The target was a DUF1858 domain-containing protein from Archaeoglobus.

Target sequence: MVAISDLRGLSLPEALGGIVEAIENVEVGEQVQFVLDSDADVEAITTHLSEYAECSAEKGDRFILLKVTKRAEFKADEEEEFRIDENTNVGRLIERYPEATEILASYGFTPLRNPVLRKTLAKTITLGRAKMLKKLSDEEFEEMLRKLRELRG

Starting minibinder sequence: QRLFNLPRWLRRLLRKLGFRAVWDDDGNVYLRHNGRQVYVLSLRDGDYDYDDIVARVFDKAMDILEEEAEREAAQ

The predicted pose of the binder on its target:
């Protein structure tokens, strides 16, 4: 079964996050396909995925079709602390630490208190984008990060 | 009306939530949602920088969705 997802308009971290999520949900040997902007950094994507998947890119006139074949399961081990910085995906953060929802809401991200909105918002937003959307100062953002990092123990 | 130039990541997020941001020749910015058009701000009425406009468009969309969710829960 081949699924095709449109990742045009996304930054490199966002596109990688979408690809990783998709291939986590398929079995080894299965392929998922993605549409990328014609100027996408395919080499960076391929390198990042190299331990988990094989990538094949077909260049069209106005897009790139990336075919990703899963070769290994991801190791969801606790070998290192959950990384919490501006690139952290809000959805993954809340899945790991549900209490992060109230911390983020206290810094202005109140829609996360609504479970329906949380599902859509969290999958798409990084902490850095939350900072920009709520116009947090660097000091406020660092304070938020410290509170979030305390959830790790 | 024309599509308002937001960052691509935000345009994609808003589209997933059922919104499109548009603007008119008078500098009024709107959100189109569920066949309706809701006013957000006027570019002429303030010295908004771009990041502030982006934040205000996002906040308005969230307000609309929260009001919808509250209305549905009350039914």
């Amino acid at each position: 079964m081949v699924a095709i997802s449109d990742l045009r308009g996304l930054s490199l971290p966002e596109a990688l996050g979408g690809i990783v999520e998709a291939i986590e949900n398929v079995e080894v040997g299965e392929q998922v396909q993605f549409v990328l902007d014609s100027d996408a950094d395919v080499e960076a994507i391929t390198t990042h995925l190299s331990e988990y998947a094989e990538c094949s890119a077909e260049k069209g006139d106005r897009f790139i079709l990336l075919k990703v074949t899963k070769r290994a399961e991801f190791k969801a081990d606790e070998e290192e602390e959950f990384r919490i910085d501006e690139n952290t995906n809000v959805g993954r953060l809340i899945e790991r630490y549900p209490e992060a929802t109230e911390i983020l809401a206290s810094y202005g991200f109140t829609p996360l208190r609504n479970p329906v909105l949380r599902k859509t918002l969290a999958k798409t937003i990084t902490l850095g984008r939350a900072k920009m959307l709520k116009k947090l100062s660097d000091e406020e953002f660092e304070e938020m990060l410290r509170k979030l990092r305390e959830l790790r123990g | 009306q024309r599509l308002f130039n937001l960052p691509r990541w935000l345009r994609r997020l808003l589209r997933k939530l059922g919104f499109r941001a548009v603007w008119d020749d008078d500098g009024n910015v709107y959100l189109r949602h569920n066949g309706r058009q809701v006013y957000v701000l006027s570019l002429r009425d303030g010295d908004y920088d771009y990041d502030d406009i982006v934040a205000r468009v996002f906040d308005k969309a969230m307000d609309i969705l929260e009001e919808e969710a509250e209305r549905e829960a009350a039914q």

All structures were computed, and each reported effect rests on a model's assessment of the predicted interface rather than on measurement.

Engineered into the starting design, L65A tightened predicted binding to the target. Leu65, in the binder's second helix, had rested against target Leu117, and the smaller alanine kept that contact. Binder Glu66 now also reached Leu117 and binder Asp52 settled against target Lys135, while binder Trp9 lost touch with target Met132. The shorter side chain may have let the helix sit more comfortably against the target. This mutant became the best design so far, and L65A was carried forward.

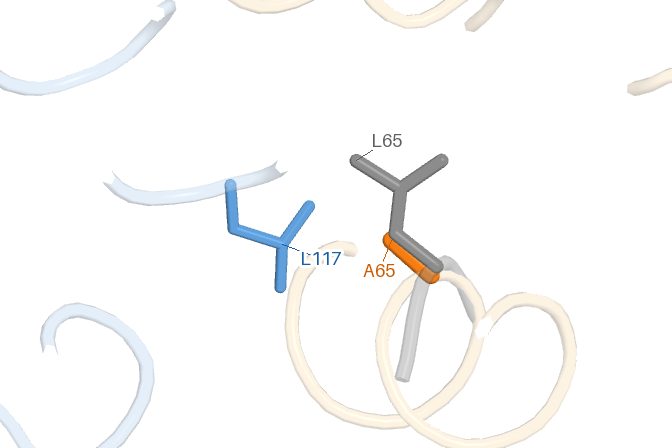
The L65A change beside target Leu117, with the old side chain in gray, the new one in orange and the target residue in blue. In every panel, a dashed line is a polar contact in that particular model; the text follows the consensus of the predictions, so the two can differ.

For A55K, the prediction was weaker binding than with the best design so far. Ala55, in the second helix, had touched target Lys135, and the lysine lay against both Lys135 and Leu133. Binder Leu13 lost target Ile125, and Asp52 lost its close fit against Lys135. A long, positively charged side chain may have been awkward beside the target's lysine, through bulk, charge or both. The change was not kept.

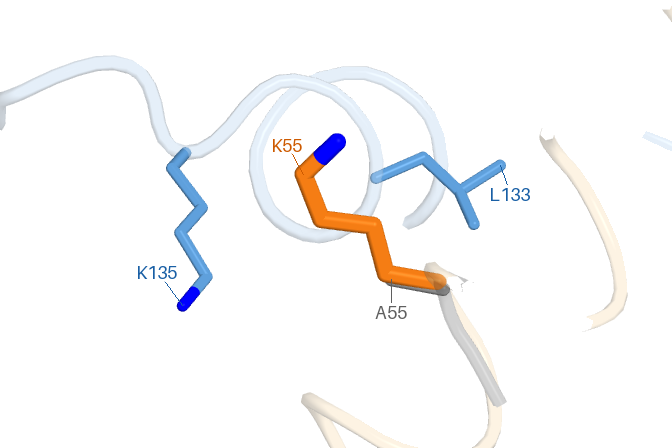
The A55K change near target Leu133 and Lys135, with the old binder superimposed on the new pose.

The A21P mutant was dropped, as it was predicted to bind the target less well. Position 21 lay in the binder's first strand, where neither alanine nor proline made a lasting target contact. Elsewhere, binder Asp51 gained target Met132, while the binder lost contacts with target Ile125 and Lys135. Proline restricts the backbone and lacks the amide hydrogen used in strand pairing, so an indirect effect through the fold was plausible.

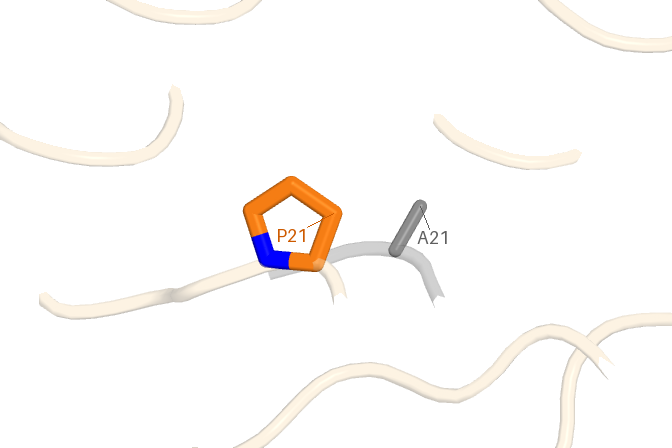
The A21P change, with no target residue near enough to be shown.

The binder with W9G fell far short of the best design so far in predicted binding. Trp9, in the first helix, had lain against target Thr124, Arg129 and Leu133, whereas glycine held no stable contact. Binder Glu66 also exchanged its contact with target Leu117 for a hydrogen bond to Thr110. Removing the broad indole ring probably uncovered useful surface, and the flexibility of glycine may also have weakened the helix. Trp9 was retained.

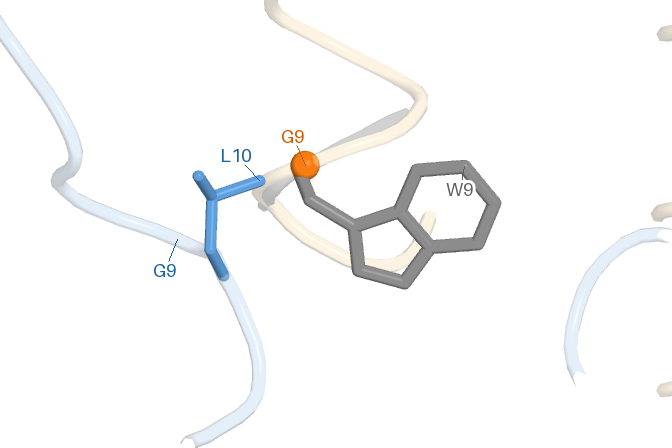
The W9G change, with the target's own Gly9 and Leu10 drawn and the old binder superimposed on the new pose.

Against the best design so far, D59Y was expected to lose heavily on binding. Asp59, in the second helix, had formed a salt bridge with target Lys134. Tyrosine instead leaned against Leu133 and Lys134, and the surrounding contacts shifted as they had with A21P. The result suggested that this site suited a compact polar partner for the lysine better than a bulky aromatic ring. The change was discarded.

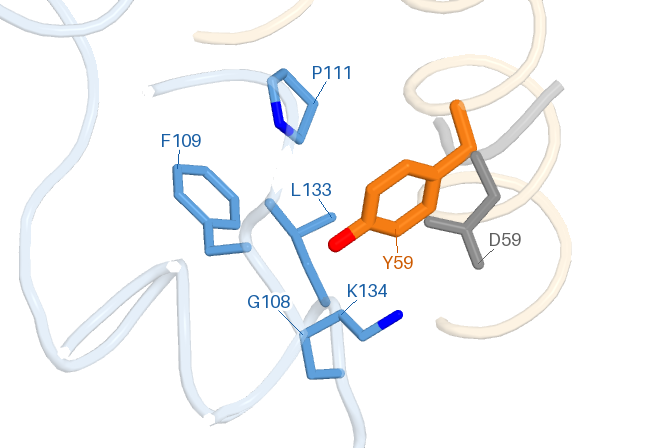
The D59Y change among target Gly108, Phe109, Pro111, Leu133 and Lys134.

Introduced into the best design so far, F58V greatly loosened modelled binding. Phe58, in the second helix, had nestled among target Phe109, Leu121 and Leu133. The mutant could not be placed reliably on the target, so its contacts were unknown. Valine was probably too short to span this hydrophobic patch, and its branched side chain is also less suited to a helix. Phe58 stayed.

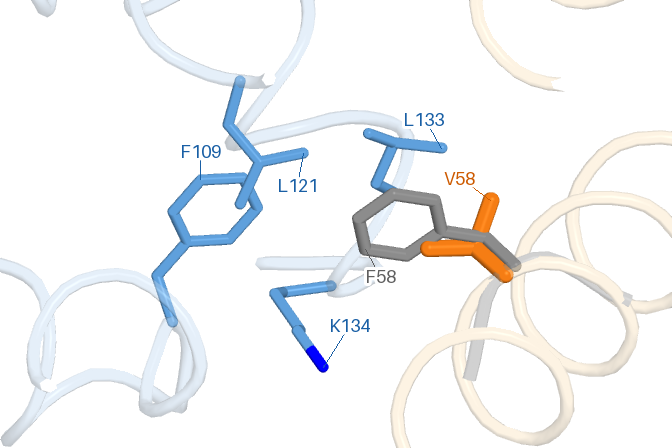
The F58V mutant superimposed on the earlier design's pose, beside target Phe109, Leu121, Leu133 and Lys134.

For A55L, the computed verdict was much weaker binding. Like lysine at this second-helix position, leucine reached target Leu133 as well as Lys135, and the same contacts of binder Leu13 and Asp52 disappeared. In addition, binder Phe58 lost target Phe109. Since leucine is uncharged, bulk was the likelier common explanation: a large residue here may have pushed neighbouring side chains out of position. Alanine was kept.

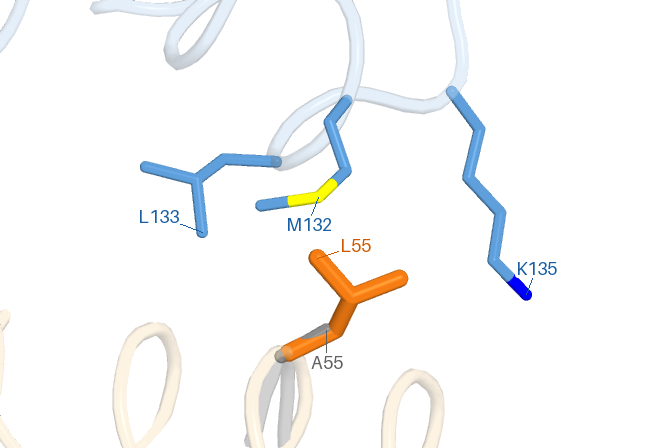
The A55L change near target Met132, Leu133 and Lys135, with the old binder superimposed on the new pose.

The E66F mutant was set aside, with weaker predicted binding than the best design so far. Glu66, in the second helix, had touched target Pro111 and Leu117. Phenylalanine kept both and added Asn114, to which binder Glu70 now formed a hydrogen bond. Further away, binder Asp51 gained target Met132, but binder Leu13 and Ala55 lost target Ile125 and Lys135, respectively. These mixed shifts did not clearly explain the decline.

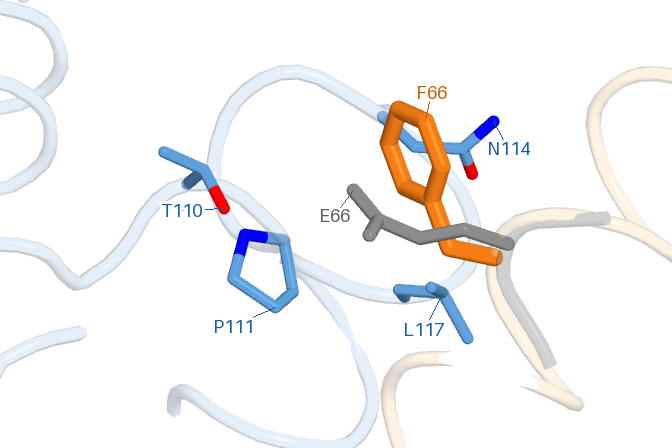
The E66F change beside target Thr110, Pro111, Asn114 and Leu117.

The binder with D59N was predicted to outbind the best design so far. In place of the aspartate's salt bridge from the second helix to target Lys134, asparagine formed hydrogen bonds to Lys134 and to the backbone of Leu133. Binder Glu66 also came against target Thr110 and hydrogen-bonded to it. Asparagine is about the size of aspartate but can donate hydrogen bonds as well as accept them, which probably suited a site offering both a lysine and an accessible backbone. The remaining shifts, at target Ile125, Met132 and Lys135, had also accompanied A21P and D59Y, and so were a poor guide to outcome. L65A/D59N became the best design so far.

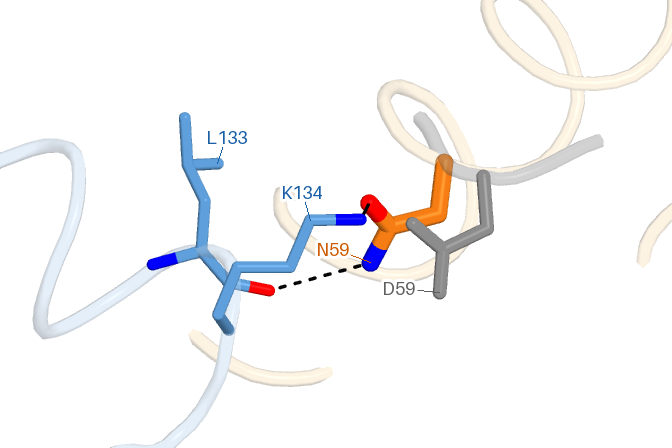
The D59N change beside target Leu133 and Lys134.

Against this new best design, W9E lost on predicted binding. The first-helix tryptophan had covered target Arg129 and Leu133, whereas glutamate only grazed Thr124. Binder Leu10 moved against Arg129, and binder Leu13 shifted from target Thr120 to Thr124. No salt bridge appeared between the glutamate and Arg129, despite their opposite charges. Together with W9G, this suggested that the site favoured a broad side chain able to cover the leucine and the arginine's long stem. The change was not adopted.

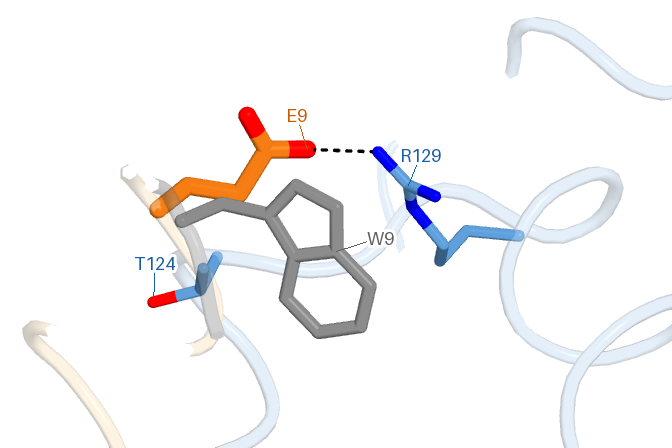
The W9E change near target Thr124 and Arg129, with the old binder superimposed on the new pose.

Built into the best design so far, E66D loosened predicted binding. From the second helix, Glu66 had hydrogen-bonded to target Thr110 and rested against Thr110 and Pro111. Aspartate instead bonded to target Asn114 and touched Leu117. With the charge unchanged, the loss probably reflected the shorter reach of aspartate or its lower preference for helices. Glu66 remained.

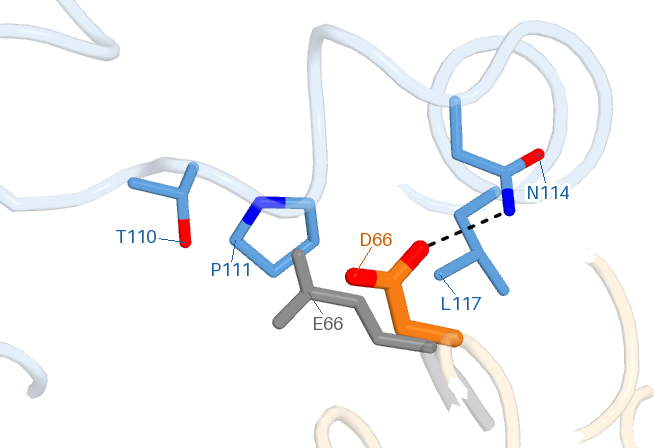
The E66D change beside target Thr110, Pro111, Asn114 and Leu117.

For R56A, the prediction was essentially no difference in binding. Arg56, in the second helix, had placed its positive charge near target Lys135. Alanine made no persistent target contact, and binder Trp9 gained target Thr124. Any repulsion between the two flexible side chains was apparently too mild for its removal to matter, and the change was not carried forward.

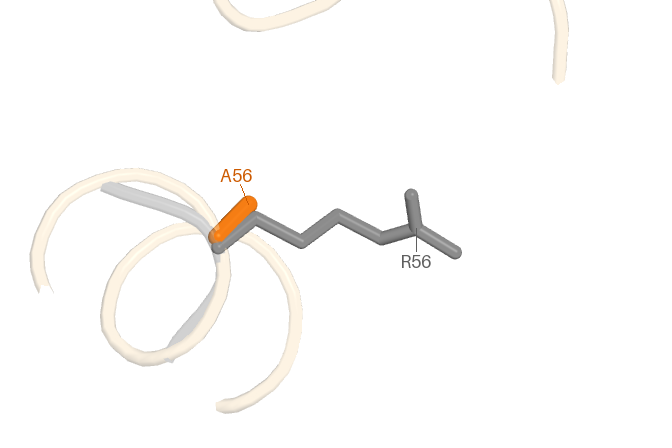
The R56A change, with the old binder superimposed on the new pose and no target residue near enough to be shown.

The D49T mutant brought neither a clear gain nor a clear loss in modelled binding. Position 49 lay in a binder loop, where neither aspartate nor threonine consistently touched the target. The negative charge there seemed to contribute little, and the best design so far stood.

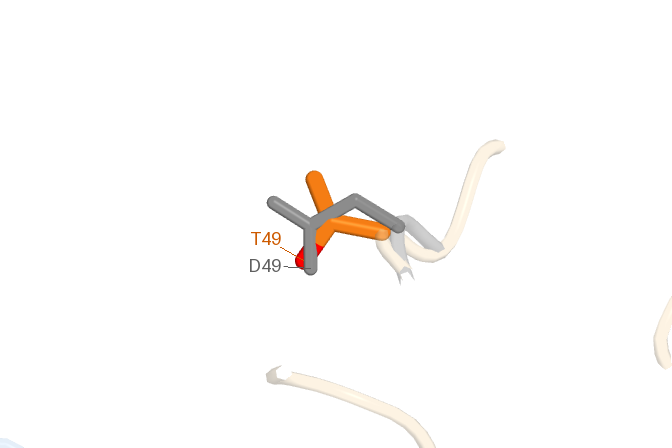
The D49T change, with the old binder overlaid on the new pose and no target residue within drawing range.

The binder with Y50R roughly matched the best design so far in predicted binding. Although position 50 belonged to the second helix, neither tyrosine nor arginine engaged the target steadily, which probably explained the tolerance of such different chemistry. Binder Trp9 again picked up target Thr124 without evident benefit. Tyr50 was retained.

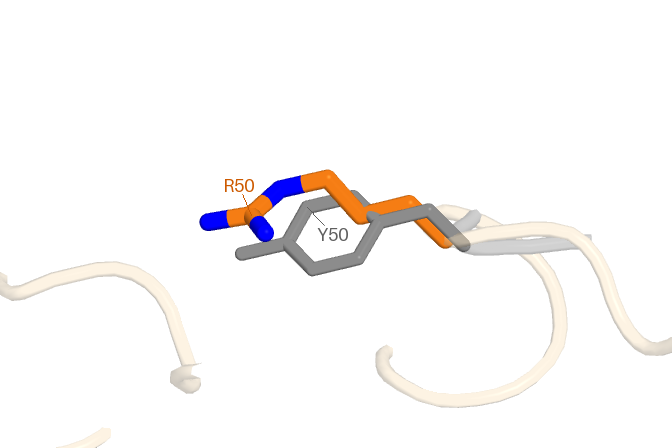
The Y50R change, with no target residue near enough to be shown.

Against the best design so far, F58I was predicted to lose by a wide margin. Whereas Phe58 had reached from the second helix to target Phe109, Leu121 and Leu133, isoleucine kept only Leu133. Binder Leu13 shifted from target Thr120 to Thr124, and new contacts from binder Trp9 to target Met132 and from binder Ala69 to target Leu117 did not compensate. As with valine, hydrophobicity alone appeared insufficient without the reach and flat shape of the ring. The change was rejected.

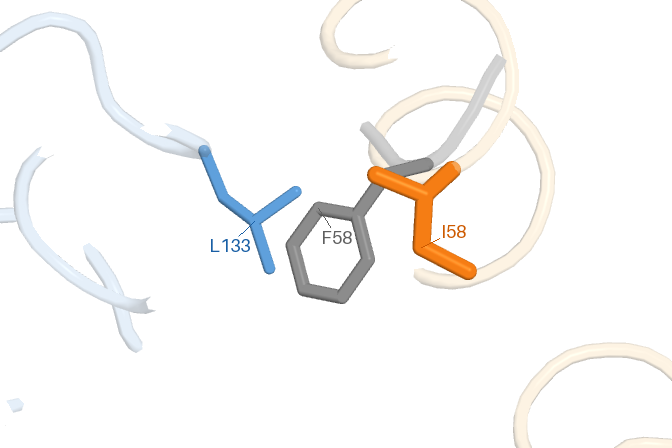
The F58I change beside target Leu133, with the old binder superimposed on the new pose.

Engineered into the best design so far, E67A left predicted binding about the same. Unlike its second-helix neighbour Glu66, Glu67 had no lasting contact with the target, and neither did alanine. The turn of the helix probably directed this position away from the interface. The change was not kept.

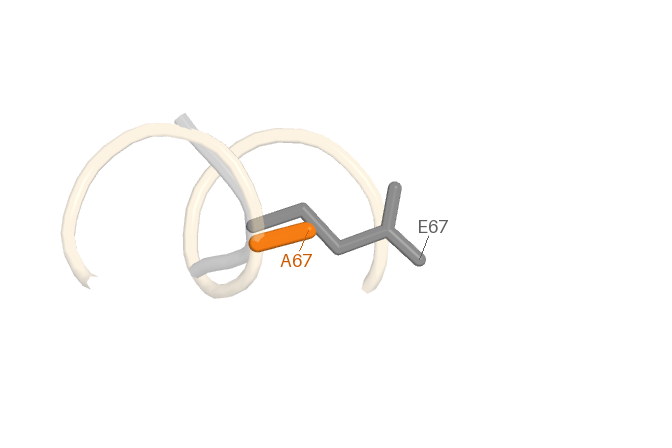
The E67A change, with no target residue within drawing range.

The best design overall was L65A/D59N. It was predicted to bind far better than the starting design, and its interface was modelled with confidence.

Final minibinder sequence: QRLFNLPRWLRRLLRKLGFRAVWDDDGNVYLRHNGRQVYVLSLRDGDYDYDDIVARVFNKAMDIAEEEAEREAAQ

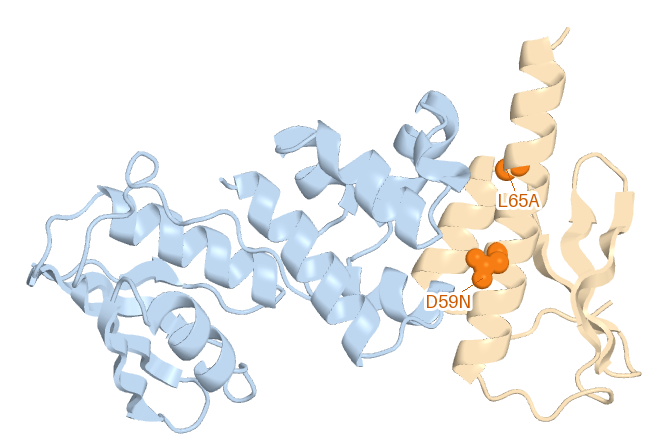
The final complex, with the target in pale blue, the binder in pale orange and the side chains changed by L65A/D59N as orange spheres.

Taken together, the predictions favoured a binder that covered the target's hydrophobic surface with aromatic side chains: Phe58 against target Phe109, Leu121 and Leu133, and Trp9 across target Arg129 and Leu133. Binder Leu13, Lys16, Leu17 and Met62 extended this coverage around target Pro111, Thr120 and Leu121, and binder Asp52 formed a salt bridge with target Lys135, although these positions were not varied. Where the second helix passed close to the target, alanine was preferred, at both 55 and 65. The favoured polar residues were asparagine at 59, bonding to target Lys134 and the Leu133 backbone, and glutamate at 66, long enough to reach target Thr110.

The predictions disfavoured smaller, non-aromatic residues at binder positions 9 and 58, bulk at 55, aromatic rings at 59 and 66, a shorter acid at 66 and proline in the strand at 21. The changes tried at 49, 50, 56 and 67 made little difference. Predicted binding appeared to depend more on the size, shape and hydrogen bonding of a few side chains than on simply adding contacts.